User: Here is the target, a VapC family toxin from a Nonomuraea type II toxin-antitoxin system: MIGGRIFDTSAILDFSRGRGGTQYTQAVVWHSLEDGLVIVTPAPAVAAAIAQLPDHRHDVVDVLLGLPITVVTETTRGSIPALAQVLRPANAQAAYAGTAGAVALAAQQRGWPVLTRDPKPLSDLWPDLRLEVIPA

And here is the starting binder, a nanobody: QVQLQESGGGLVQSGGSLRLSCAASRNIADFLRMGWYRQAPGNQRELVASIFSNGRINYVDSVKGRFTISRDIAENTVYLQMNSLNPEDTAVYYCKGILFEEPPLVIYWGKGTQVTVSS

Here is the predicted structure of the unmutated complex.
């Protein structure tokens, strides 16, 4: 059985900034490489992370995206109905809908937890999501 | 501590070619990503070309078709073949390597080599 995690914007940032004494998300990626676990990075979450990073850190994101265990999921015309269904139960907070929706959809489709530093927007969108919270 | 050493820079006329080399003090197969960056005076360092451990290659649009990144694992060296050079390619060129054998991820830079393209 192949397992994995969904990374939201905050997980991608945690990997790419290298901040904190624990470097939790880098350790998660390291163990995933060792165990053959998959990492899903929805394209809107990646874009949001790159937008918040200084240019010299963009290649660190490229490292994450280029790992053999990493899957980048696209938001396409074909994914619109499923994405709309994920967004339907939530309150209409459009600012969160695109990225959080893509993350929640990926988690729903695979049955995997979302790695996040900021669980509330995701839990508001879909209360049944399994969340792995990045410690402070 | 890993060292990256660039060579092959110099002065060349527009339309000419240069080949940059980046010698590494450890097996280049261990890097998840290696690449070439350049910095012209007054500008930020920018990506030119990169190569991943699995052989995947990326180029910035302005060099596609003119530059070729390659590596020789036996020589522990990454190359940048630069053809059809123009004055806008004038910059200090840096080799970069990203190592992720254990946390934390470690970034190594070379000291740079000057490329000057005269008109």
């Amino acid at each position: 059985m192949i397992g994995g995690r969904i990374f939201d914007t905050s997980a991608i940032l945690d990997f790419s900034r290298g901040r904190g004494g624990t470097q939790y998300t880098q350790a998660v990626v390291w163990h995933s490489l060792e165990d053959g676990l998959v990492i899903v990075t929805p394209a809107p979450a990646v874009a949001a992370a790159i937008a918040q990073l200084p240019d010299h850190r963009h290649d660190v994101v490229d490292v994450l995206l280029g790992l053999p265990i990493t899957v980048v999921t696209e938001t396409t015309r074909g994914s619109i109905p499923a994405l709309a269904q994920v967004l339907r139960p939530a309150n209409a907070q459009a600012a969160y809908a695109g990225t959080a929706g893509a993350v929640a959809l990926a988690a729903q489709q695979r049955g995997w937890p979302v790695l996040t530093r900021d669980p509330k927007p995701l839990s508001d969108l879909w209360p049944d999501l399994r969340l792995e919270v990045i410690p402070a | 501590q890993v060292q990256l050493q660039e060579s092959g820079g110099g002065l060349v006329q527009s339309g000419g070619s240069l080949r940059l080399s980046c010698a590494a003090s450890r097996n280049i197969a261990d890097f998840l990503r290696m690449g070439w960056y350049r910095q012209a005076p007054g500008n930020q360092r920018e990506l030119v070309a990169s190569i991943f451990s699995n052989g995947r290659i990326n180029y910035v649009d302005s060099v596609k078709g003119r530059f070729t990144i390659s590596r020789d694992i036996a020589e522990n060296t990454v190359y940048l073949q630069m053809n059809s050079l123009n004055p806008e390619d004038t910059a200090v060129y840096y080799c970069k390597g990203i190592l992720f054998e254990e946390p934390p991820l470690v970034i190594y830079w070379g000291k740079g080599t000057q490329v000057t393209v005269s008109s």

Where do they meet?

Reply: On a mostly helical surface of the toxin. Every structure and binding effect discussed here comes from computation, not measurement. Numbering is sequential along each chain and follows no antibody scheme.

The binder's CDR3 residues F100 and E102 through L105 cover a patch made of target F15, Q23, Q26, A27, V29 and W30. The target's acidic D59 meets binder R33, Y37 and K96, and its D62 meets binder R33 and F52. Binder L32 and I98 rest against the target's nonpolar V63.

User: What does the substitution P103->H in CDR3 do?

Reply: It is favored by the calculation. The proline lies against target Q26, A27 and W30. Histidine keeps A27 and W30 and reaches target H31 with a hydrogen bond, which may outweigh losing its Q26 contact and the one between binder P104 and target Q23. This variant becomes the parent sequence, the best so far, on which the next step builds.

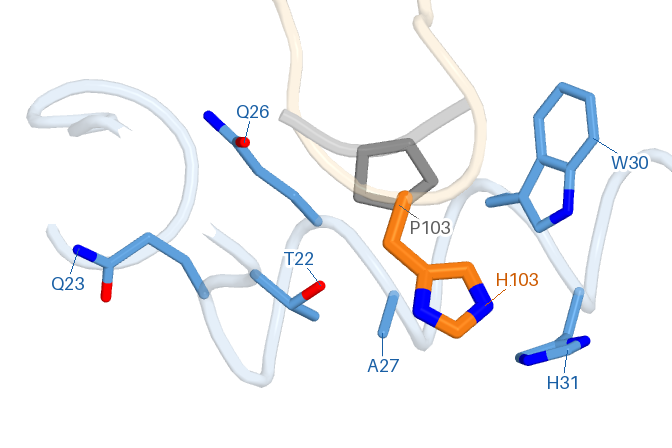
P103->H near target Q26, A27, W30 and H31, with the old side chain gray, the new one orange and target residues blue. These views use one predicted model apiece and draw its polar contacts as dashes; a bond that most other predictions lack is treated as absent in the text.

User: And E102->R, next door?

Reply: Predicted binding is about the same. Glutamate and arginine both only graze target W30, which may be why reversing the charge matters so little. The parent sequence keeps E102.

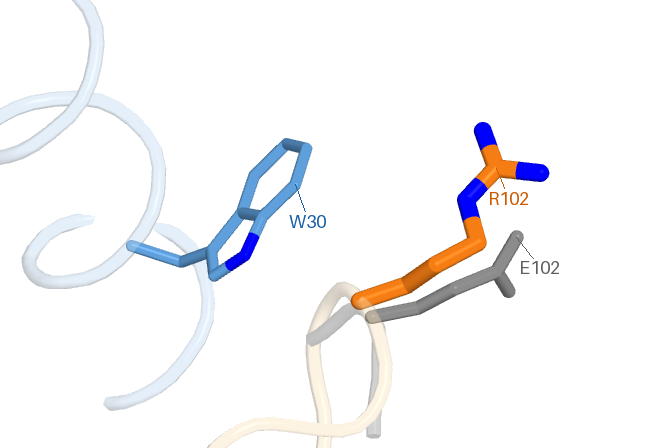
E102->R beside target W30.

User: What about P104->Q with L105->T, further along CDR3?

Reply: The pair is strongly disfavored by the calculation. In the parent sequence, P104 only brushes target Q26, while L105 sits against target F15 and Q26 and makes a backbone hydrogen bond to Q26. The variant cannot be placed reliably on the target. Small, polar threonine may cover F15 poorly, or losing proline may loosen the loop, but this step cannot separate the two.

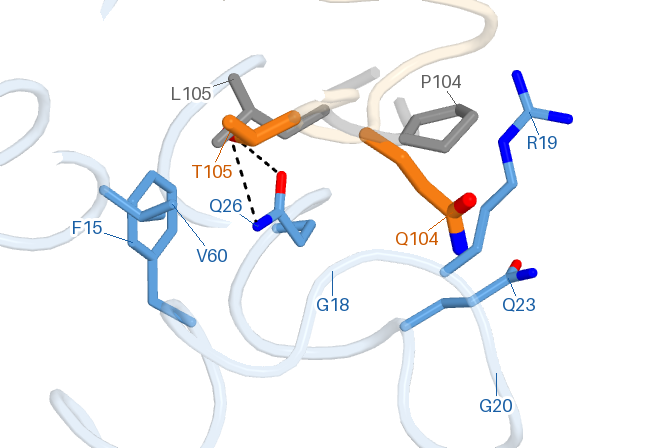
P104->Q and L105->T with target F15, Q23 and Q26.

User: How does F100->W in CDR3 fare?

Reply: It is expected to give a weaker binder. F100 nestles among target Q26, V29, W30 and L33, a largely hydrophobic helix face. Tryptophan keeps these neighbors and adds target F15, but the hydrogen bond from binder H103 to target H31 disappears. Perhaps the larger ring shifts the loop.

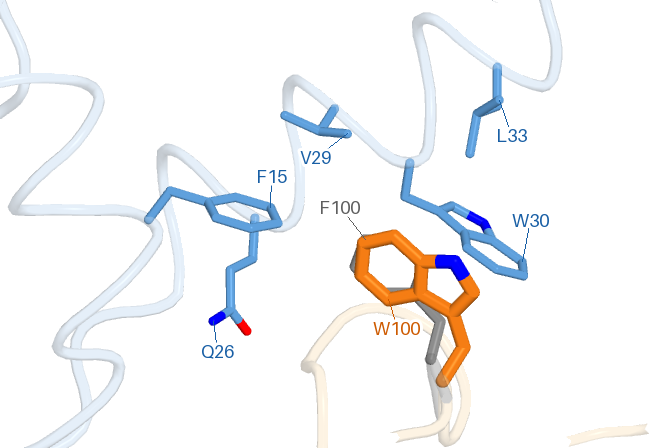
F100->W among target F15, Q26, V29, W30 and L33.

User: And a smaller side chain there, F100->V?

Reply: The calculation disfavors it heavily. No dependable binding arrangement emerges. Valine is hydrophobic, but probably too short to span the surface from target Q26 to L33 as the phenyl ring does.

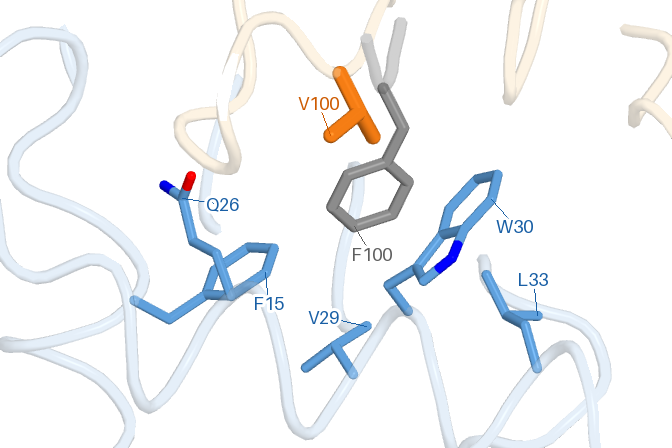
F100->V with target F15, Q26, V29, W30 and L33.

User: What happens with F100->L and I107->A, both in CDR3?

Reply: A much weaker binder is expected. Its position on the target is uncertain, so there are no new contacts to read. I107 only skims target R57 and V60, which makes the lost ring at 100 the likelier cause, though neither substitution is tested alone.

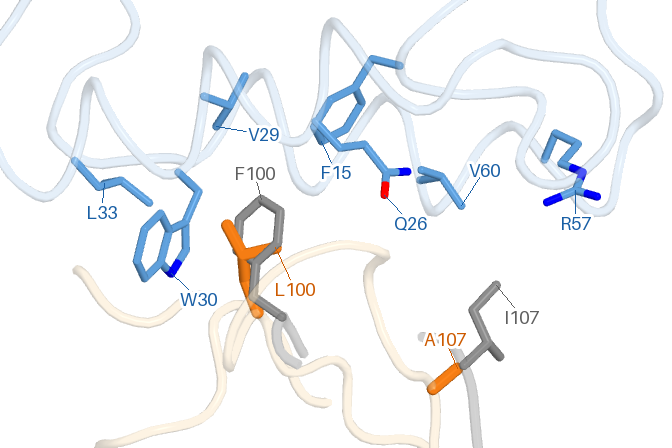
F100->L and I107->A with target Q26, V29, W30, L33, R57 and V60.

User: What if F100->W is combined with E102->R?

Reply: That combination is disfavored by the calculation. The model cannot settle how either new side chain meets the helix around target W30. The result agrees with the separate steps, where tryptophan is unfavorable and arginine neutral.

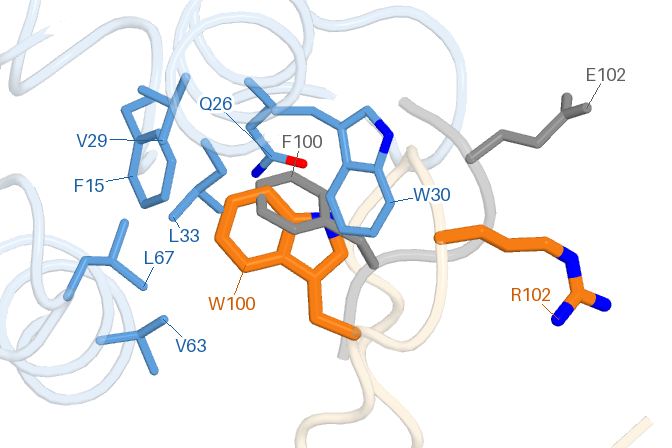
F100->W and E102->R near target F15, Q26, V29, W30 and L33.

User: Over in CDR2, what does R56->S do?

Reply: The calculation is essentially indifferent. R56 lies at the edge of the interface, in glancing contact with target D62 and G66, so little seems to be lost when serine makes no lasting contact. Binder H103 also stops nestling against target H31, without evident cost. The parent sequence keeps R56.

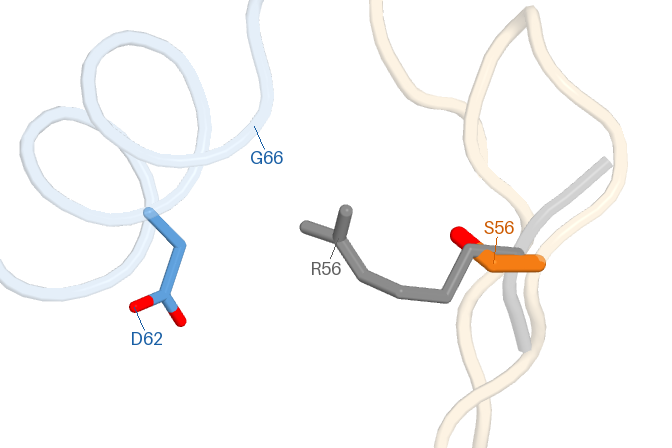
R56->S near target D62 and G66.

User: And L32->P in CDR1?

Reply: This variant is expected to be a far weaker binder. Leucine covers target V63 and L67, a natural hydrophobic match, and with proline no trustworthy complex is predicted. Proline has less reach and restricts the backbone, so it may both uncover that patch and disturb the neighboring binder residue R33.

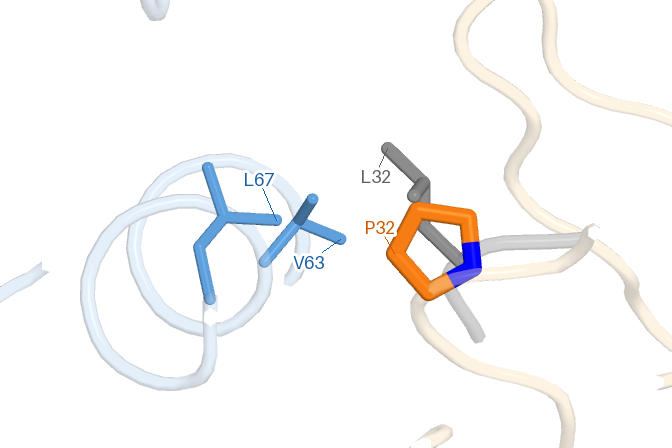
L32->P beside target V63 and L67.

User: How about I98->P with L105->I in CDR3?

Reply: Together they are sharply disfavored by the calculation. I98 normally leans on target V63, and L105 on target F15 and Q26, but the variant has no well-defined placement. Proline could distort the base of the loop, and isoleucine, branching nearer the backbone, could fit less well than leucine. Either or both may be responsible.

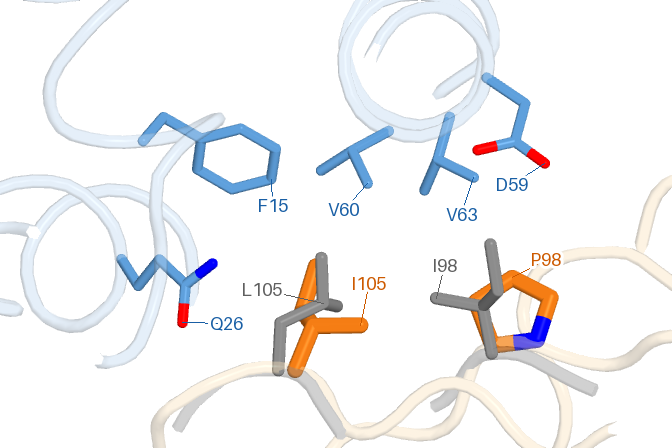
I98->P and L105->I with target F15, Q26, D59 and V63.

User: What comes of P104->D with L105->H?

Reply: Expect a much weaker binder. How it would sit on the target is unresolved. As with the earlier pair at these positions, proline is removed and a more polar residue replaces the leucine beside target F15. This stretch may prefer nonpolar side chains, though the individual effects remain entangled.

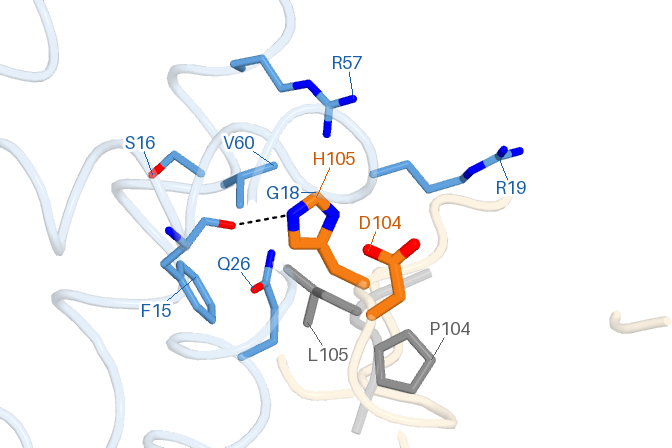
P104->D and L105->H near target F15, R19 and Q26.

User: And P104->L on its own?

Reply: This one is expected to be a stronger binder. Where proline hardly reaches target Q26, leucine settles against target Q23, plausibly along the nonpolar part of its side chain. Binder H103 loses its hold on target H31, hydrogen bond included, so that interaction appears dispensable. So does proline at 104, which suggests that the earlier pairs suffer from their polar replacements or from losing L105. L104 joins H103 in the parent sequence.

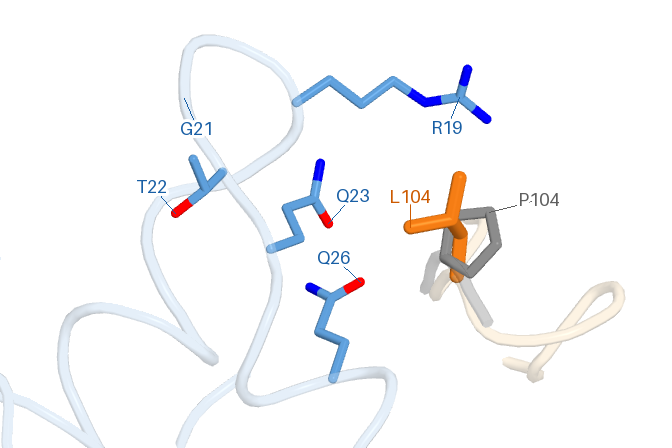
P104->L with target R19, T22, Q23 and Q26.

User: What about F52->H in CDR2 together with H103->Y?

Reply: The calculation favors the pair, and both enter the parent sequence. F52 simply rests on target D62, whereas histidine, a ring with polar nitrogens, hydrogen bonds to the backbone of target V63 and lies against G66. Around it, binder R33 gains a salt bridge to target D62, binder N54 a hydrogen bond to the backbone of target G66, and binder I98 a contact with target D59.

Tyrosine at 103 touches target A27 and W30 just as histidine does. The visible changes cluster around position 52, but this step cannot divide the credit.

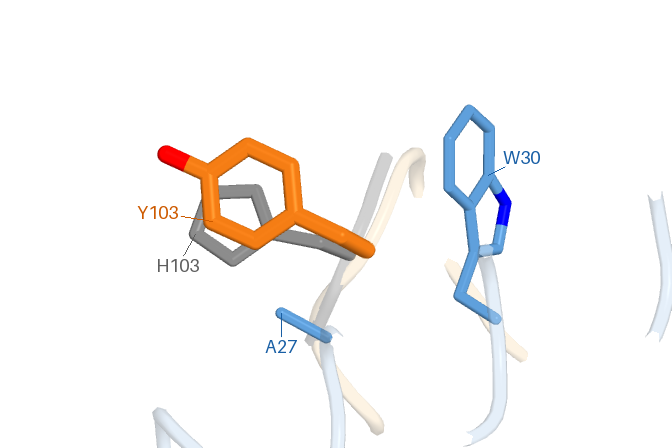
H103->Y beside target A27 and W30.

User: How do R56->K in CDR2 and K96->T in CDR3 fare?

Reply: They are strongly disfavored by the calculation. In the current parent sequence, R56 forms a salt bridge with target D62, and K96 with target D59. Neither replacement keeps a stable contact. Threonine is short and uncharged, while lysine retains the charge but lacks arginine's broad hydrogen-bonding tip. Lost pairing with the acidic patch is the likely cause. The neutral R56->S result does not clear position 56, because that step starts from a design without its salt bridge.

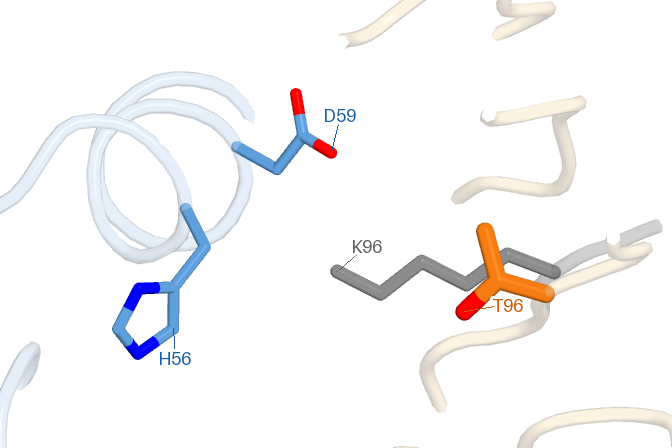
K96->T near target H56 and D59.

User: What does H52->Y with F100->W give?

Reply: A weaker binder is expected. Tryptophan touches the same target residues as F100. Tyrosine lies against target D62 and V63 but lacks histidine's hydrogen bond to the V63 backbone. Also gone are the links from binder L32 to target L67, binder R33 to target D62 and binder N54 to target G66. Both substitutions add bulk, and either could contribute.

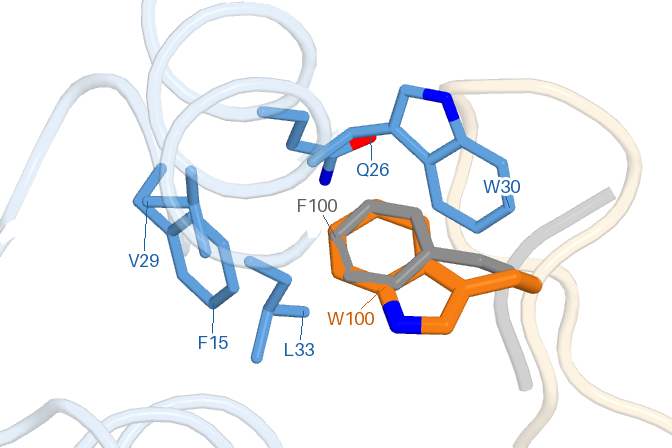
F100->W amid target F15, Q26, V29, W30 and L33.

User: And H52->Y alone?

Reply: It is also disfavored by the calculation. Tyrosine touches target D62 and G66 and hydrogen bonds to the backbone of D62 instead of V63. Again binder R33 loses its salt bridge to D62, and binder N54 its bond to G66. Both are also missing just before histidine replaces F52, so the smaller ring may let these neighbors approach the target.

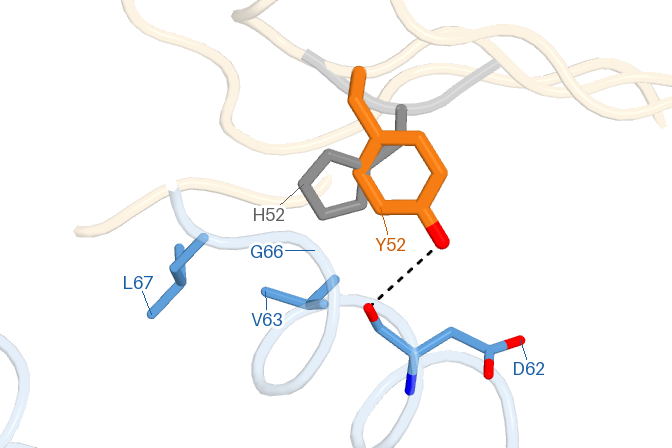
H52->Y with target D62, V63, G66 and L67.

User: What about F100->Q?

Reply: It is expected to make a far weaker binder. The modelled complex is too uncertain to interpret. Flexible, polar glutamine is probably a poor substitute for a flat hydrophobic ring against target V29, W30 and L33. F100 stays.

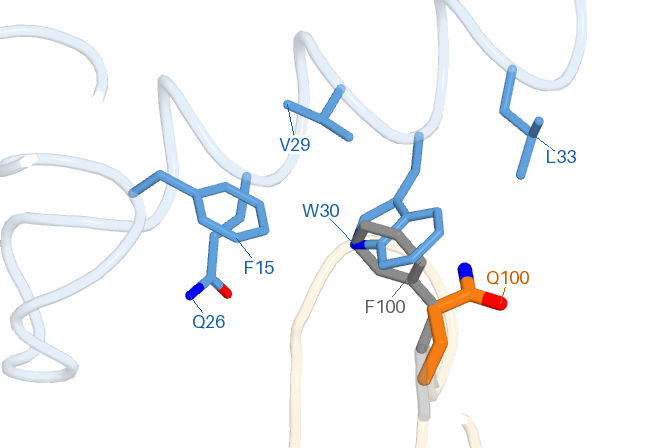
F100->Q among target F15, Q26, V29, W30 and L33.

User: Which design comes out best overall?

Reply: The one carrying F52->H, P103->Y and P104->L relative to the start. It is expected to be a much stronger binder than the starting nanobody, with moderate confidence in the predicted interface.

Its sequence is: QVQLQESGGGLVQSGGSLRLSCAASRNIADFLRMGWYRQAPGNQRELVASIHSNGRINYVDSVKGRFTISRDIAENTVYLQMNSLNPEDTAVYYCKGILFEEYLLVIYWGKGTQVTVSS

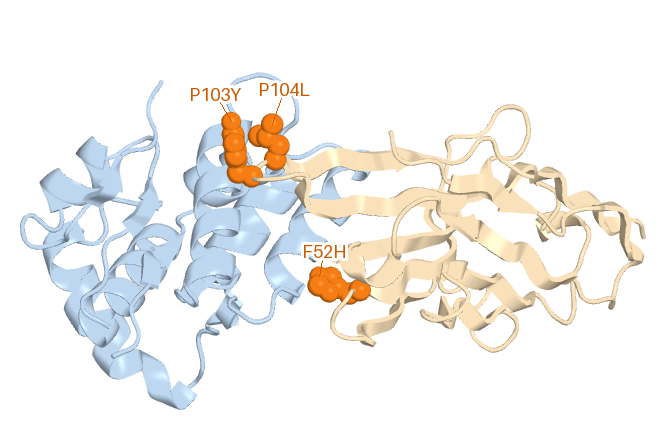
The whole final complex, with the target pale blue, the binder pale orange and the side chains that differ from the start as orange spheres.

User: So what does this target want from a binder?

Reply: Around target W30, the predictions favor an aromatic and nonpolar CDR3. Phenylalanine is preferred at binder position 100, with a ring such as histidine or tyrosine at 103 against target A27 and W30. Leucine at 104 reaches target Q23, and leucine at 105 covers target F15 and Q26. Position 102 tolerates either charge, and in the final design it holds target W30 through a backbone hydrogen bond.

At target D59 and D62, the predictions favor keeping the binder's positive R33, R56 and K96, along with the hydrogen bond from framework Y37. Beside them, hydrophobic binder L32 and I98 cover the patch at target V63 and L67, while compact, polar H52 and N54 bond to the target backbone.

They argue against a larger, smaller or polar residue at binder position 100, tyrosine at 52 and proline at 32. On the evidence of paired substitutions only, they also discourage proline at 98, replacing L105, and giving up the salt bridges from R56 and K96.